Nanobody mutations against a Bacillota 8-oxo-dGTP diphosphatase

The binder, a nanobody, covers a surface of this enzyme made of several strands and a neighbouring acidic loop that runs into a helix. All structures and binding effects here are computed predictions rather than laboratory measurements.

Target sequence: MITVTAAIIVSNRKVLITKRSENMSIPNLWEFPGGKLKENESLEDCVVREINEELRVRIKVLRHFTTNHHRYDFGYIKLISFITKIESGFIELKEHADIKWVGVDDLSNYKFAPADIPVVRKLEEEGIWASIQD

Starting binder sequence: EVKLVESGGGLVQPGGSLRLSCAASGSISSLLDIGWYRQTPGKQRDLVADIIEGKYLEYGDSVKGRFTISRDNTKNTVYLQMNSLKPEDTAVYYCYGDTRRGKEYWGQGTQVTVSS

In silico complex, binder last:
Amino acid sequence: MITVTAAIIVSNRKVLITKRSENMSIPNLWEFPGGKLKENESLEDCVVREINEELRVRIKVLRHFTTNHHRYDFGYIKLISFITKIESGFIELKEHADIKWVGVDDLSNYKFAPADIPVVRKLEEEGIWASIQD
Amino acid sequence: EVKLVESGGGLVQPGGSLRLSCAASGSISSLLDIGWYRQTPGKQRDLVADIIEGKYLEYGDSVKGRFTISRDNTKNTVYLQMNSLKPEDTAVYYCYGDTRRGKEYWGQGTQVTVSS
């Protein structure tokens, strides 16, 4: 089982989604950005590091959002998602094909990677504001 | 290396309570998370409760508000307090732990039966 962190980056009542490039596994699908946990690294440090590497911004973790499991042909993953906000920097696309700021009610217009679907469903059910105000 | 041993299962009437214990041999600090799954016949194991990095709590939707997971740092033990039990809570309950490298540890399971 592989542990992966993801960031739900919130700004102005919207969340940031990123599109996987043609060169990645499961290409051209949307996801919440993040990456694999390293040994001797906290989950919060992992998600902060991954977002800085991929988008060139520093985020602050506000809270844990959800944990879900997904089985791909190449392995079983545990996806741990955090509500976050940008503290500093300007987004710079390094590896992803596209980004969009999307309201929660509009997330259903995008095709997500299978592992991200439960995260989208929870956002639709609970909304951003309930998660932030806790 | 970690070994997980459950206790506290049994037969209980609807509306009753049980407290499950999971004693860990070896250091709990080597685990990314520790918690509880349950399995009914013919179904996959479902999340009941999890403590992630000693601070983030996750519950299965069907048990929120009725079950509470807790940890005794001095006894290397995790507890599941189960209140307002229903017949659909009948299952084998497994203690579960996972490392940062994805090594899984499972207990042997303890049966919980909710019936009049």
């Amino acid at each position: 089982m592989i542990t992966v962190t993801a960031a739900i980056i919130v700004s102005n009542r919207k969340v940031l989604i990123t599109k996987r490039s043609e060169n990645m596994s499961i290409p051209n699908l949307w996801e919440f950005p993040g990456g694999k946990l390293k040994e001797n690294e906290s989950l919060e440090d992992c998600v902060v590091r991954e977002i800085n590497e991929e988008l060139r911004v520093r985020i602050k973790v506000l809270r844990h959002f959800t944990t879900n499991h997904h089985r791909y042909d190449f392995g079983y993953i545990k996806l741990i998602s955090f509500i976050t906000k940008i503290e500093s920097g300007f987004i710079e696309l390094k590896e992803h094909a596209d980004i969009k700021w999307v309201g929660v009610d509009d997330l259903s217009n995008y095709k997500f990677a299978p592992a991200d679907i439960p995260v989208v469903r929870k956002l639709e059910e609970e909304g951003i504001w309930a998660s932030i105000q806790d | 290396e970690v070994k997980l041993v459950e206790s506290g299962g049994g037969l209980v009437q609807p509306g009753g309570s049980l407290r499950l214990s999971c004693a860990a041999s070896g250091s709990i600090s080597s685990l990314l998370d520790i918690g509880w799954y349950r399995q009914t016949p013919g179904k996959q194991r479902d999340l009941v409760a999890d403590i992630i990095e000693g601070k983030y709590l996750e519950y299965g939707d069907s048990v929120k508000g009725r079950f509470t997971i807790s940890r005794d740092n001095t006894k290397n033990t995790v507890y599941l307090q189960m209140n307002s039990l229903k017949p659909e809570d009948t299952a084998v309950y497994y203690c579960y732990g996972d490392t940062r490298r994805g090594k899984e540890y499972w207990g042997q399971g303890t049966q919980v039966t909710v019936s009049s």

Numbering is sequential along each chain, not by an antibody scheme. Every mutation is in the binder, and each variant is built on and compared with the best so far, called the working design.

1. How does L32F rate as a change to predicted binding? Result: Very harmful, most likely. In CDR1, L32 nestles among target T3, L37 and L43, whereas the phenylalanine variant cannot be placed reliably. This largely hydrophobic niche may be too tight for a ring.

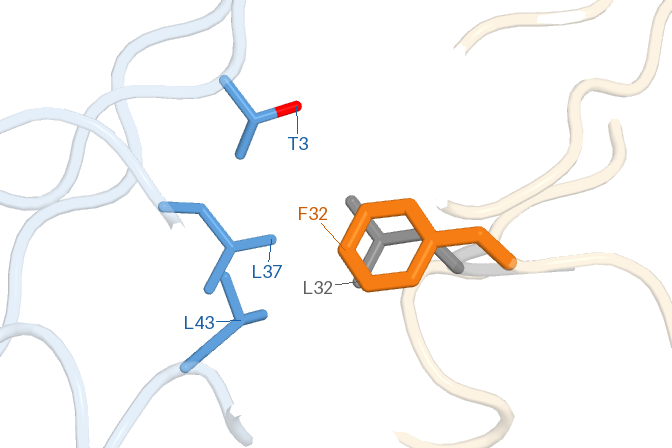
L32F beside target T3, L37 and L43, with the old side chain gray, the new one orange and target residues blue. Only one of the repeated predictions is pictured each time, with dashes for its possible hydrogen bonds; the text counts only contacts that most of the models share.

2. Is the R100S variant predicted to bind more tightly than the working design? Result: No, much more weakly. R100 in CDR3 lies against target L37 and hydrogen-bonds to the backbone of target E41. Serine yields no dependable pose and is probably too short to do both jobs.

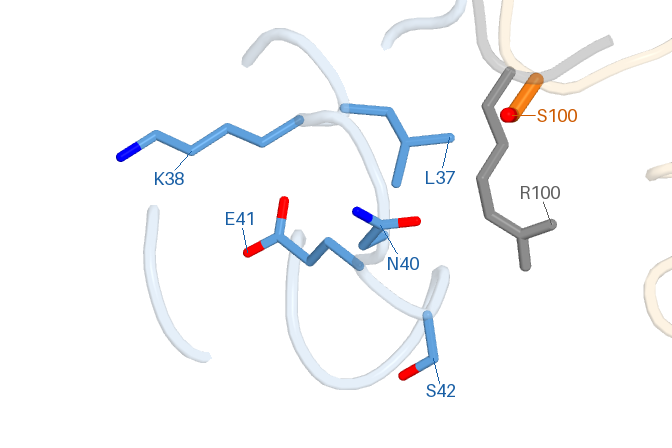
R100S near the target loop around L37 and E41.

3. Would R100V be expected to help or hurt the interaction? Result: Hurt. The pose is again uncertain. Valine could offer target L37 a hydrophobic surface, but its side chain cannot donate a hydrogen bond to the E41 backbone.

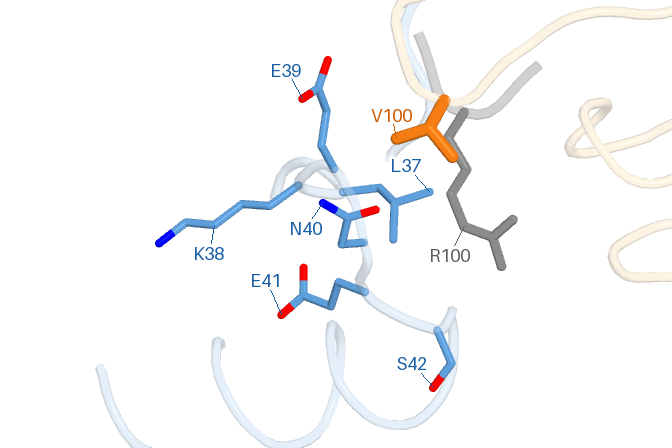
R100V near target L37, E39 and E41.

4. Does R101E leave predicted binding increased, decreased or unchanged? Result: Increased. This CDR3 mutation replaces a salt bridge to target E39 with a like-charge pairing, so local chemistry does not explain the gain. Adjustments in CDR2 may contribute: I52 moves from target T67 to H64, and E58 gains contact with target H64 and T66. R101E is carried forward.

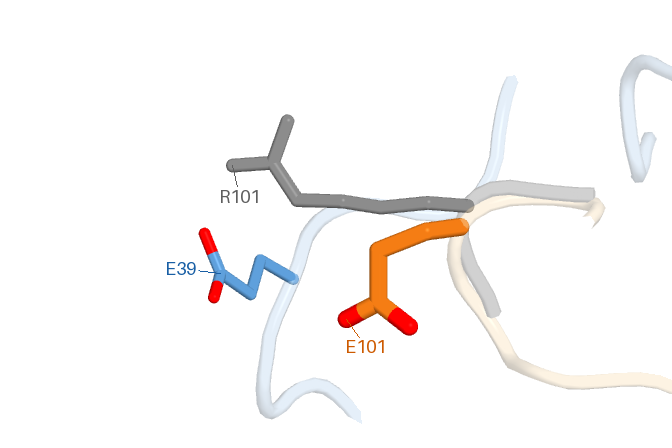
R101E beside target E39.

5. Does D33W+E58T improve the modelled fit? Result: No, predicted binding worsens greatly. D33 in CDR1 forms a salt bridge with target K78, while E58 hydrogen-bonds to target T66 and T67. The variant has no trustworthy pose. Losing the charge pair or shortening residue 58 could each be responsible.

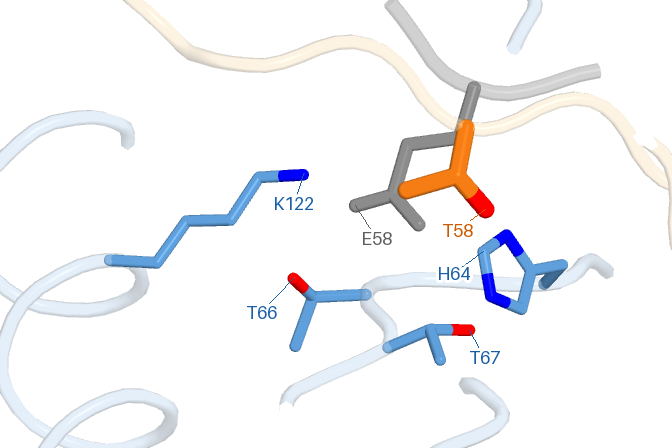
E58T near target H64, T66 and T67.

6. How does L32I+E58D+R100H rate for predicted binding? Result: Harmful, most likely. I32 touches target L37 as well as L43. D58 trades glutamate's hydrogen bonds for one to target H69, and H100 preserves the links to target L37 and the E41 backbone. These reasonable-looking contacts do not explain the loss.

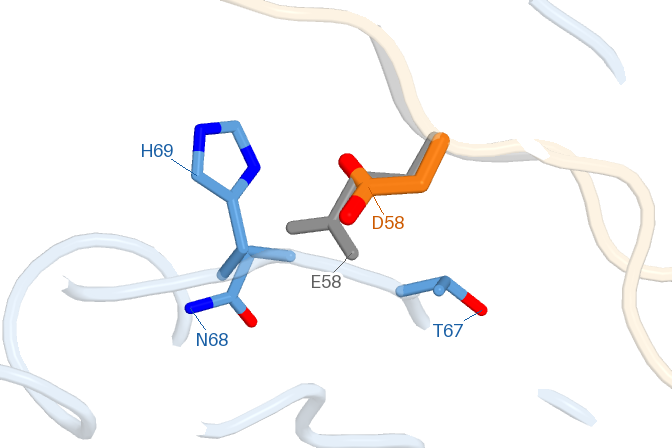
E58D beside target T67, N68 and H69.

7. Should the Y56F+E58D+E101R variant bind more tightly? Result: No, predicted binding is essentially unchanged. In CDR2, F56 keeps tyrosine's contacts with target H64 and F82, suggesting that the ring matters more than the hydroxyl. D58 retains only target H64, while R101 restores the salt bridge to target E39. Opposing effects could be cancelling, and the working design stays.

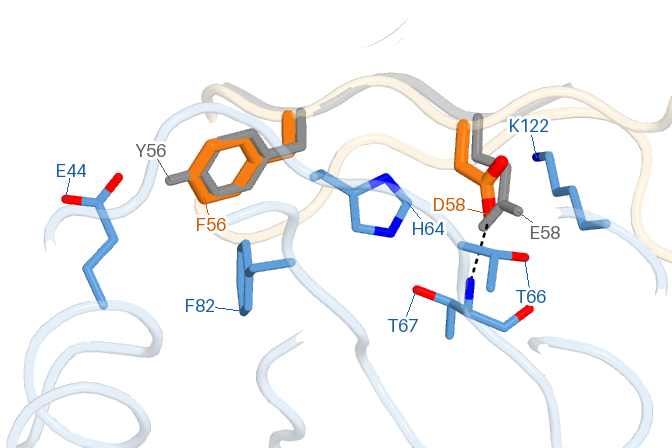
E58D and Y56F near target H64, T66, T67 and F82.

8. Would E58R+T99S help or hurt the modelled interaction? Result: Hurt badly. No convincing pose emerges. T99 in CDR3 has no steady target contact, so suspicion falls on putting a long, positive arginine where glutamate bonds to target T66 and T67. An effect of T99S on loop shape remains possible.

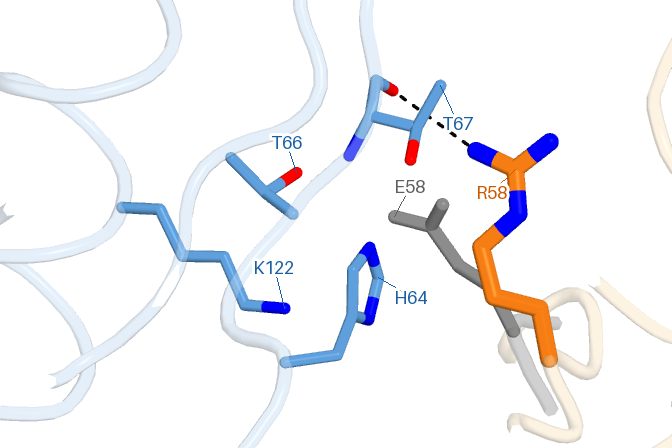
E58R near target H64, T66 and T67.

9. Is predicted binding increased, decreased or unchanged by E58D alone? Result: About unchanged. The shorter acid touches target H64 but gives up the hydrogen bonds to target T66 and T67, which therefore seem dispensable. The working design keeps E58.

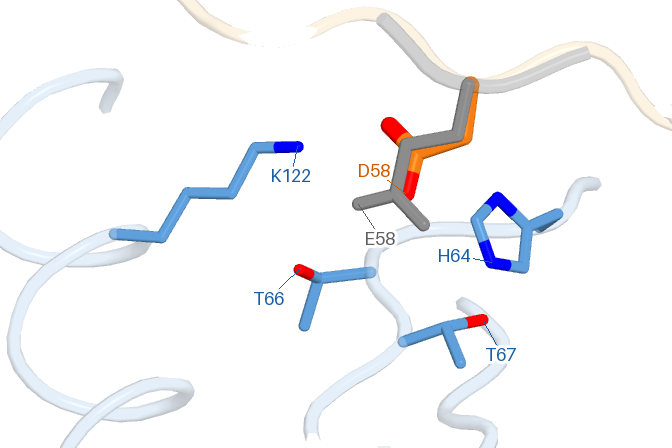
E58D near target H64, T66 and T67.

10. Does I28V+E58D+R100H improve the modelled fit? Result: Yes, predicted binding improves greatly. The pose shifts, and D58 hydrogen-bonds to both the side chain and backbone of target H69. H100 keeps arginine's contacts, while V28 in CDR1 has no steady partner. Framework Y37 now meets target M1 and Y76, although binder L32 leaves target L43. E58D alone is neutral, so the gain appears to need at least one of the other mutations. All three are carried forward.

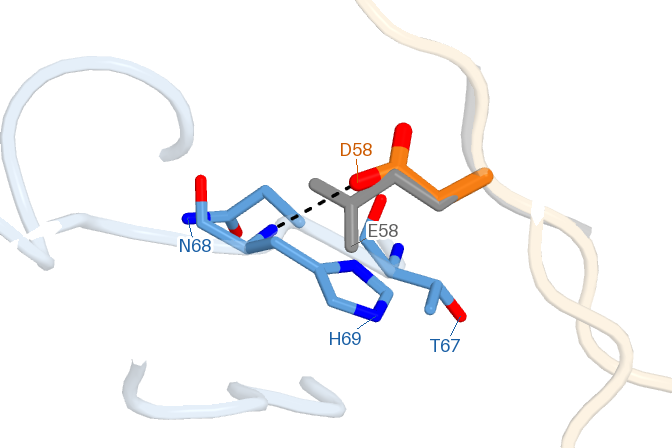
E58D with target T67, N68 and H69.

11. How does Y56W+D98Y+G102S rate for predicted binding? Result: Harmful, most likely. The pose moves again, with W56 leaving target L43, T67 and I80 for E44 and V61 to R63. In CDR3, Y98 and S102 hydrogen-bond to target T3, but the D98 salt bridge to target K78 is gone, and binder L32 loses target T3 and L37. The new contacts apparently cannot repay these losses.

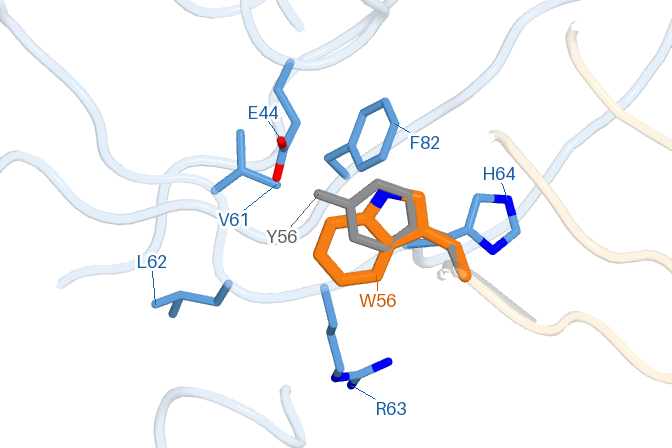
Y56W near target E44, V61 to H64, and F82.

12. Is the Y56V+Y96R variant expected to bind more tightly? Result: No, far more weakly. Its placement is unreliable. Y56 spans target L43, H64, T67, I80 and F82, probably too broad a patch for valine. Y96R also puts a charge where a CDR3 ring meets target M1, so neither mutation can be singled out.

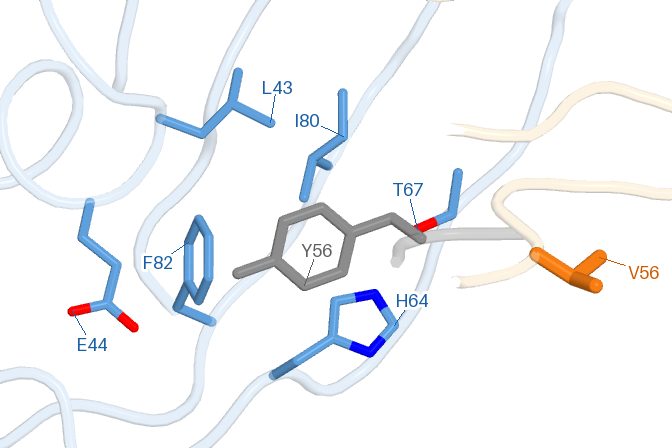
Y56V near target L43, H64, T67, I80 and F82.

13. Would L32I alone be predicted to help or hurt? Result: Hurt severely. Isoleucine touches target L43 instead of T3 and L37. Farther away, framework R45 and D46 lose their bonds to target R71, and L47 its bond to target Y76. Taken with L32F, this suggests that leucine's particular shape seats the binder, and it may account for the loss in variant 6.

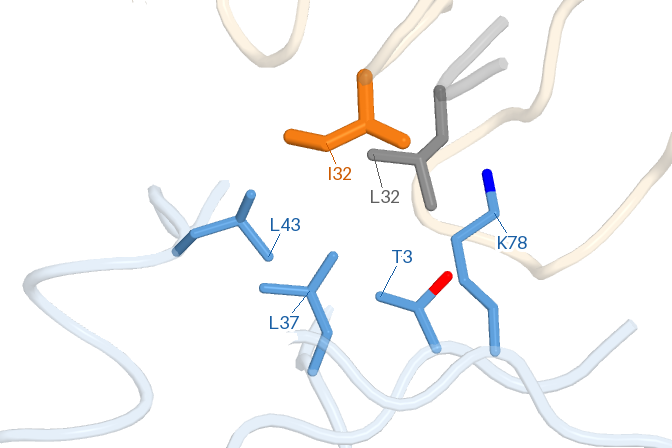
L32I among target T3, L37, L43 and K78.

14. Is predicted binding increased, decreased or unchanged by D58T? Result: Sharply decreased. Threonine touches target T67 but loses the hydrogen bonds to H69, and framework Y37 parts from target M1 and Y76. A new bond from binder Y56 to target E44 does not compensate. The carboxylate seems to anchor this pose.

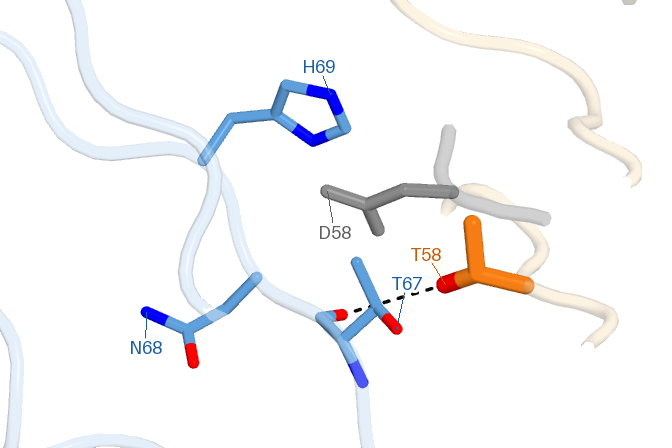
D58T beside target T67, N68 and H69.

15. Does D50Y+E101Y improve the modelled fit? Result: No, predicted binding is far worse. D50 in CDR2 hydrogen-bonds to target H69, and E101 sits near target E39. With both replaced, the pose is unresolved. Crowding at H69 is a plausible cause, though either tyrosine could contribute.

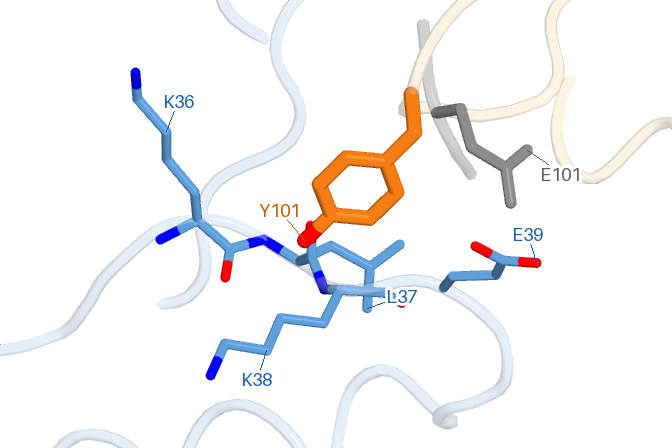
E101Y near the target loop from K36 to E39.

16. How does D33P+D58S rate for predicted binding? Result: Very harmful, most likely. The mutations remove the acids that hold target K78 and H69, and no reliable complex is found. Proline may also distort CDR1, so the cause cannot be narrowed to one change.

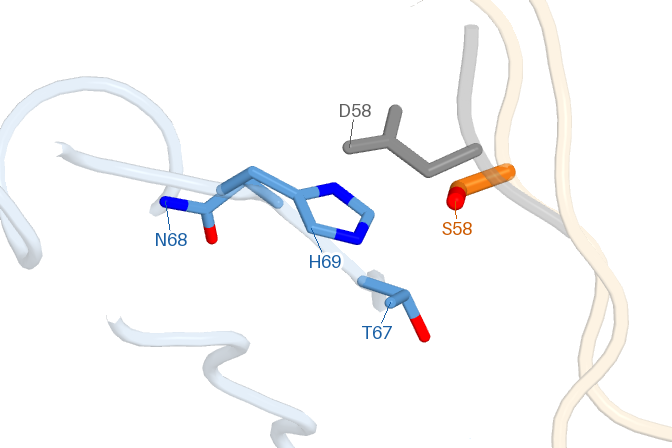
D58S beside target T67, N68 and H69.

17. Should the I34M+Y96L variant bind more tightly? Result: Yes, it is predicted to. Residue 34 in CDR1 has no steady target contact before or after, and L96 only grazes target M1. That methionine gains contact with binder D98 and a backbone hydrogen bond with G102, while H100 loses its bond to target E41. CDR3 may settle better around the target's N terminus, though neither mutation is tested alone. Both are carried forward.

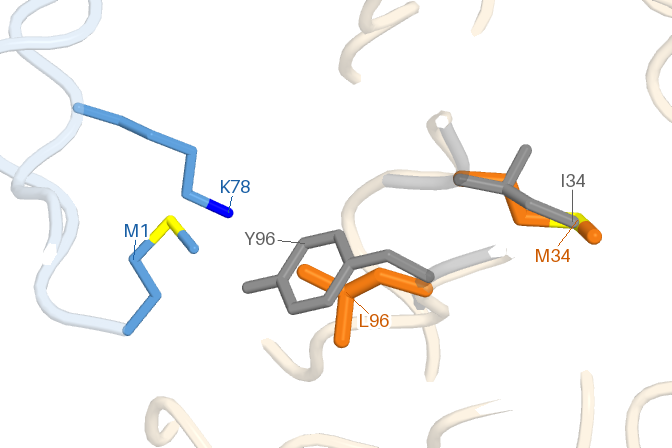
Y96L and I34M with target M1 and K78.

18. Would D50Q+E101S be expected to help or hurt? Result: Hurt badly. The variant has no well-defined pose. Glutamine is longer than D50 and uncharged, which may spoil the bond to target H69, while serine removes the acid touching target E39. As in variant 15, the two positions change together and their effects cannot be separated.

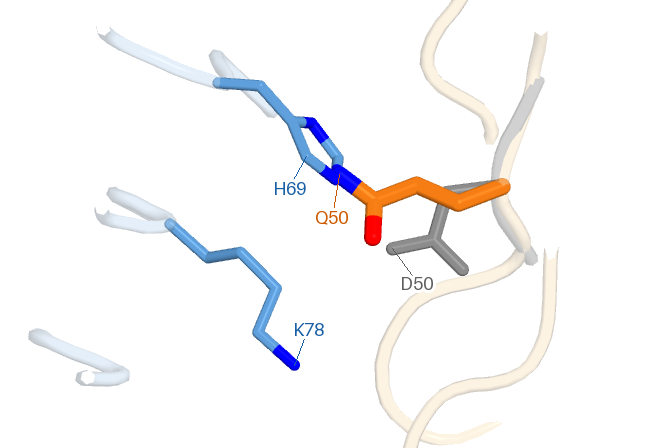
D50Q near target H69 and K78.

The best design is variant 17, which carries I28V+I34M+E58D+Y96L+R100H+R101E. It has a confidently modelled interface and is predicted to bind far better than the starting binder.

Final binder sequence: EVKLVESGGGLVQPGGSLRLSCAASGSVSSLLDMGWYRQTPGKQRDLVADIIEGKYLDYGDSVKGRFTISRDNTKNTVYLQMNSLKPEDTAVYYCLGDTHEGKEYWGQGTQVTVSS

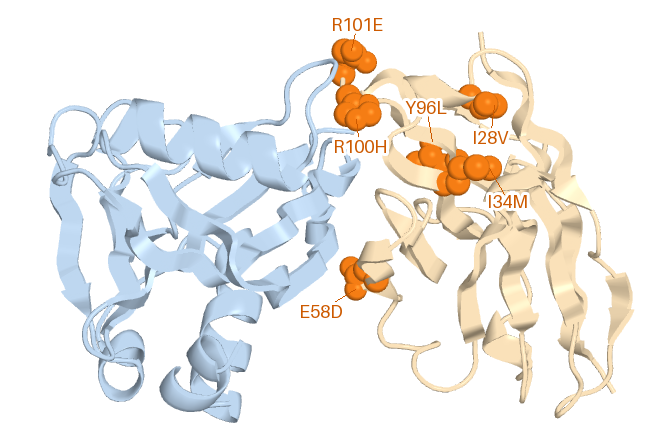
The final complex, with the target pale blue, the binder pale orange and side chains that differ from the start as orange spheres.

On this target, the predictions favor leucine at binder position 32, against target T3 and L37, and aspartate at 58, bonded to target H69. With less certainty, since these change only in combinations, they favor aspartates at 33 and 98 for target K78, aspartate at 50 for target H69, and a tyrosine-sized ring at 56 over target H64 and F82. Binder position 100 suits histidine or arginine beside target L37, and glutamate is preferred at 101 despite nearby target E39. In the final pose, CDR3 also holds target M1, while framework Y37, Q44, D46 and L47 engage the surface around target R71 and Y76.

The predictions argue against phenylalanine or isoleucine at binder position 32, serine or valine at 100, and threonine at 58. Every variant that replaces an acid facing target K78 or H69 with a neutral residue also fares worse.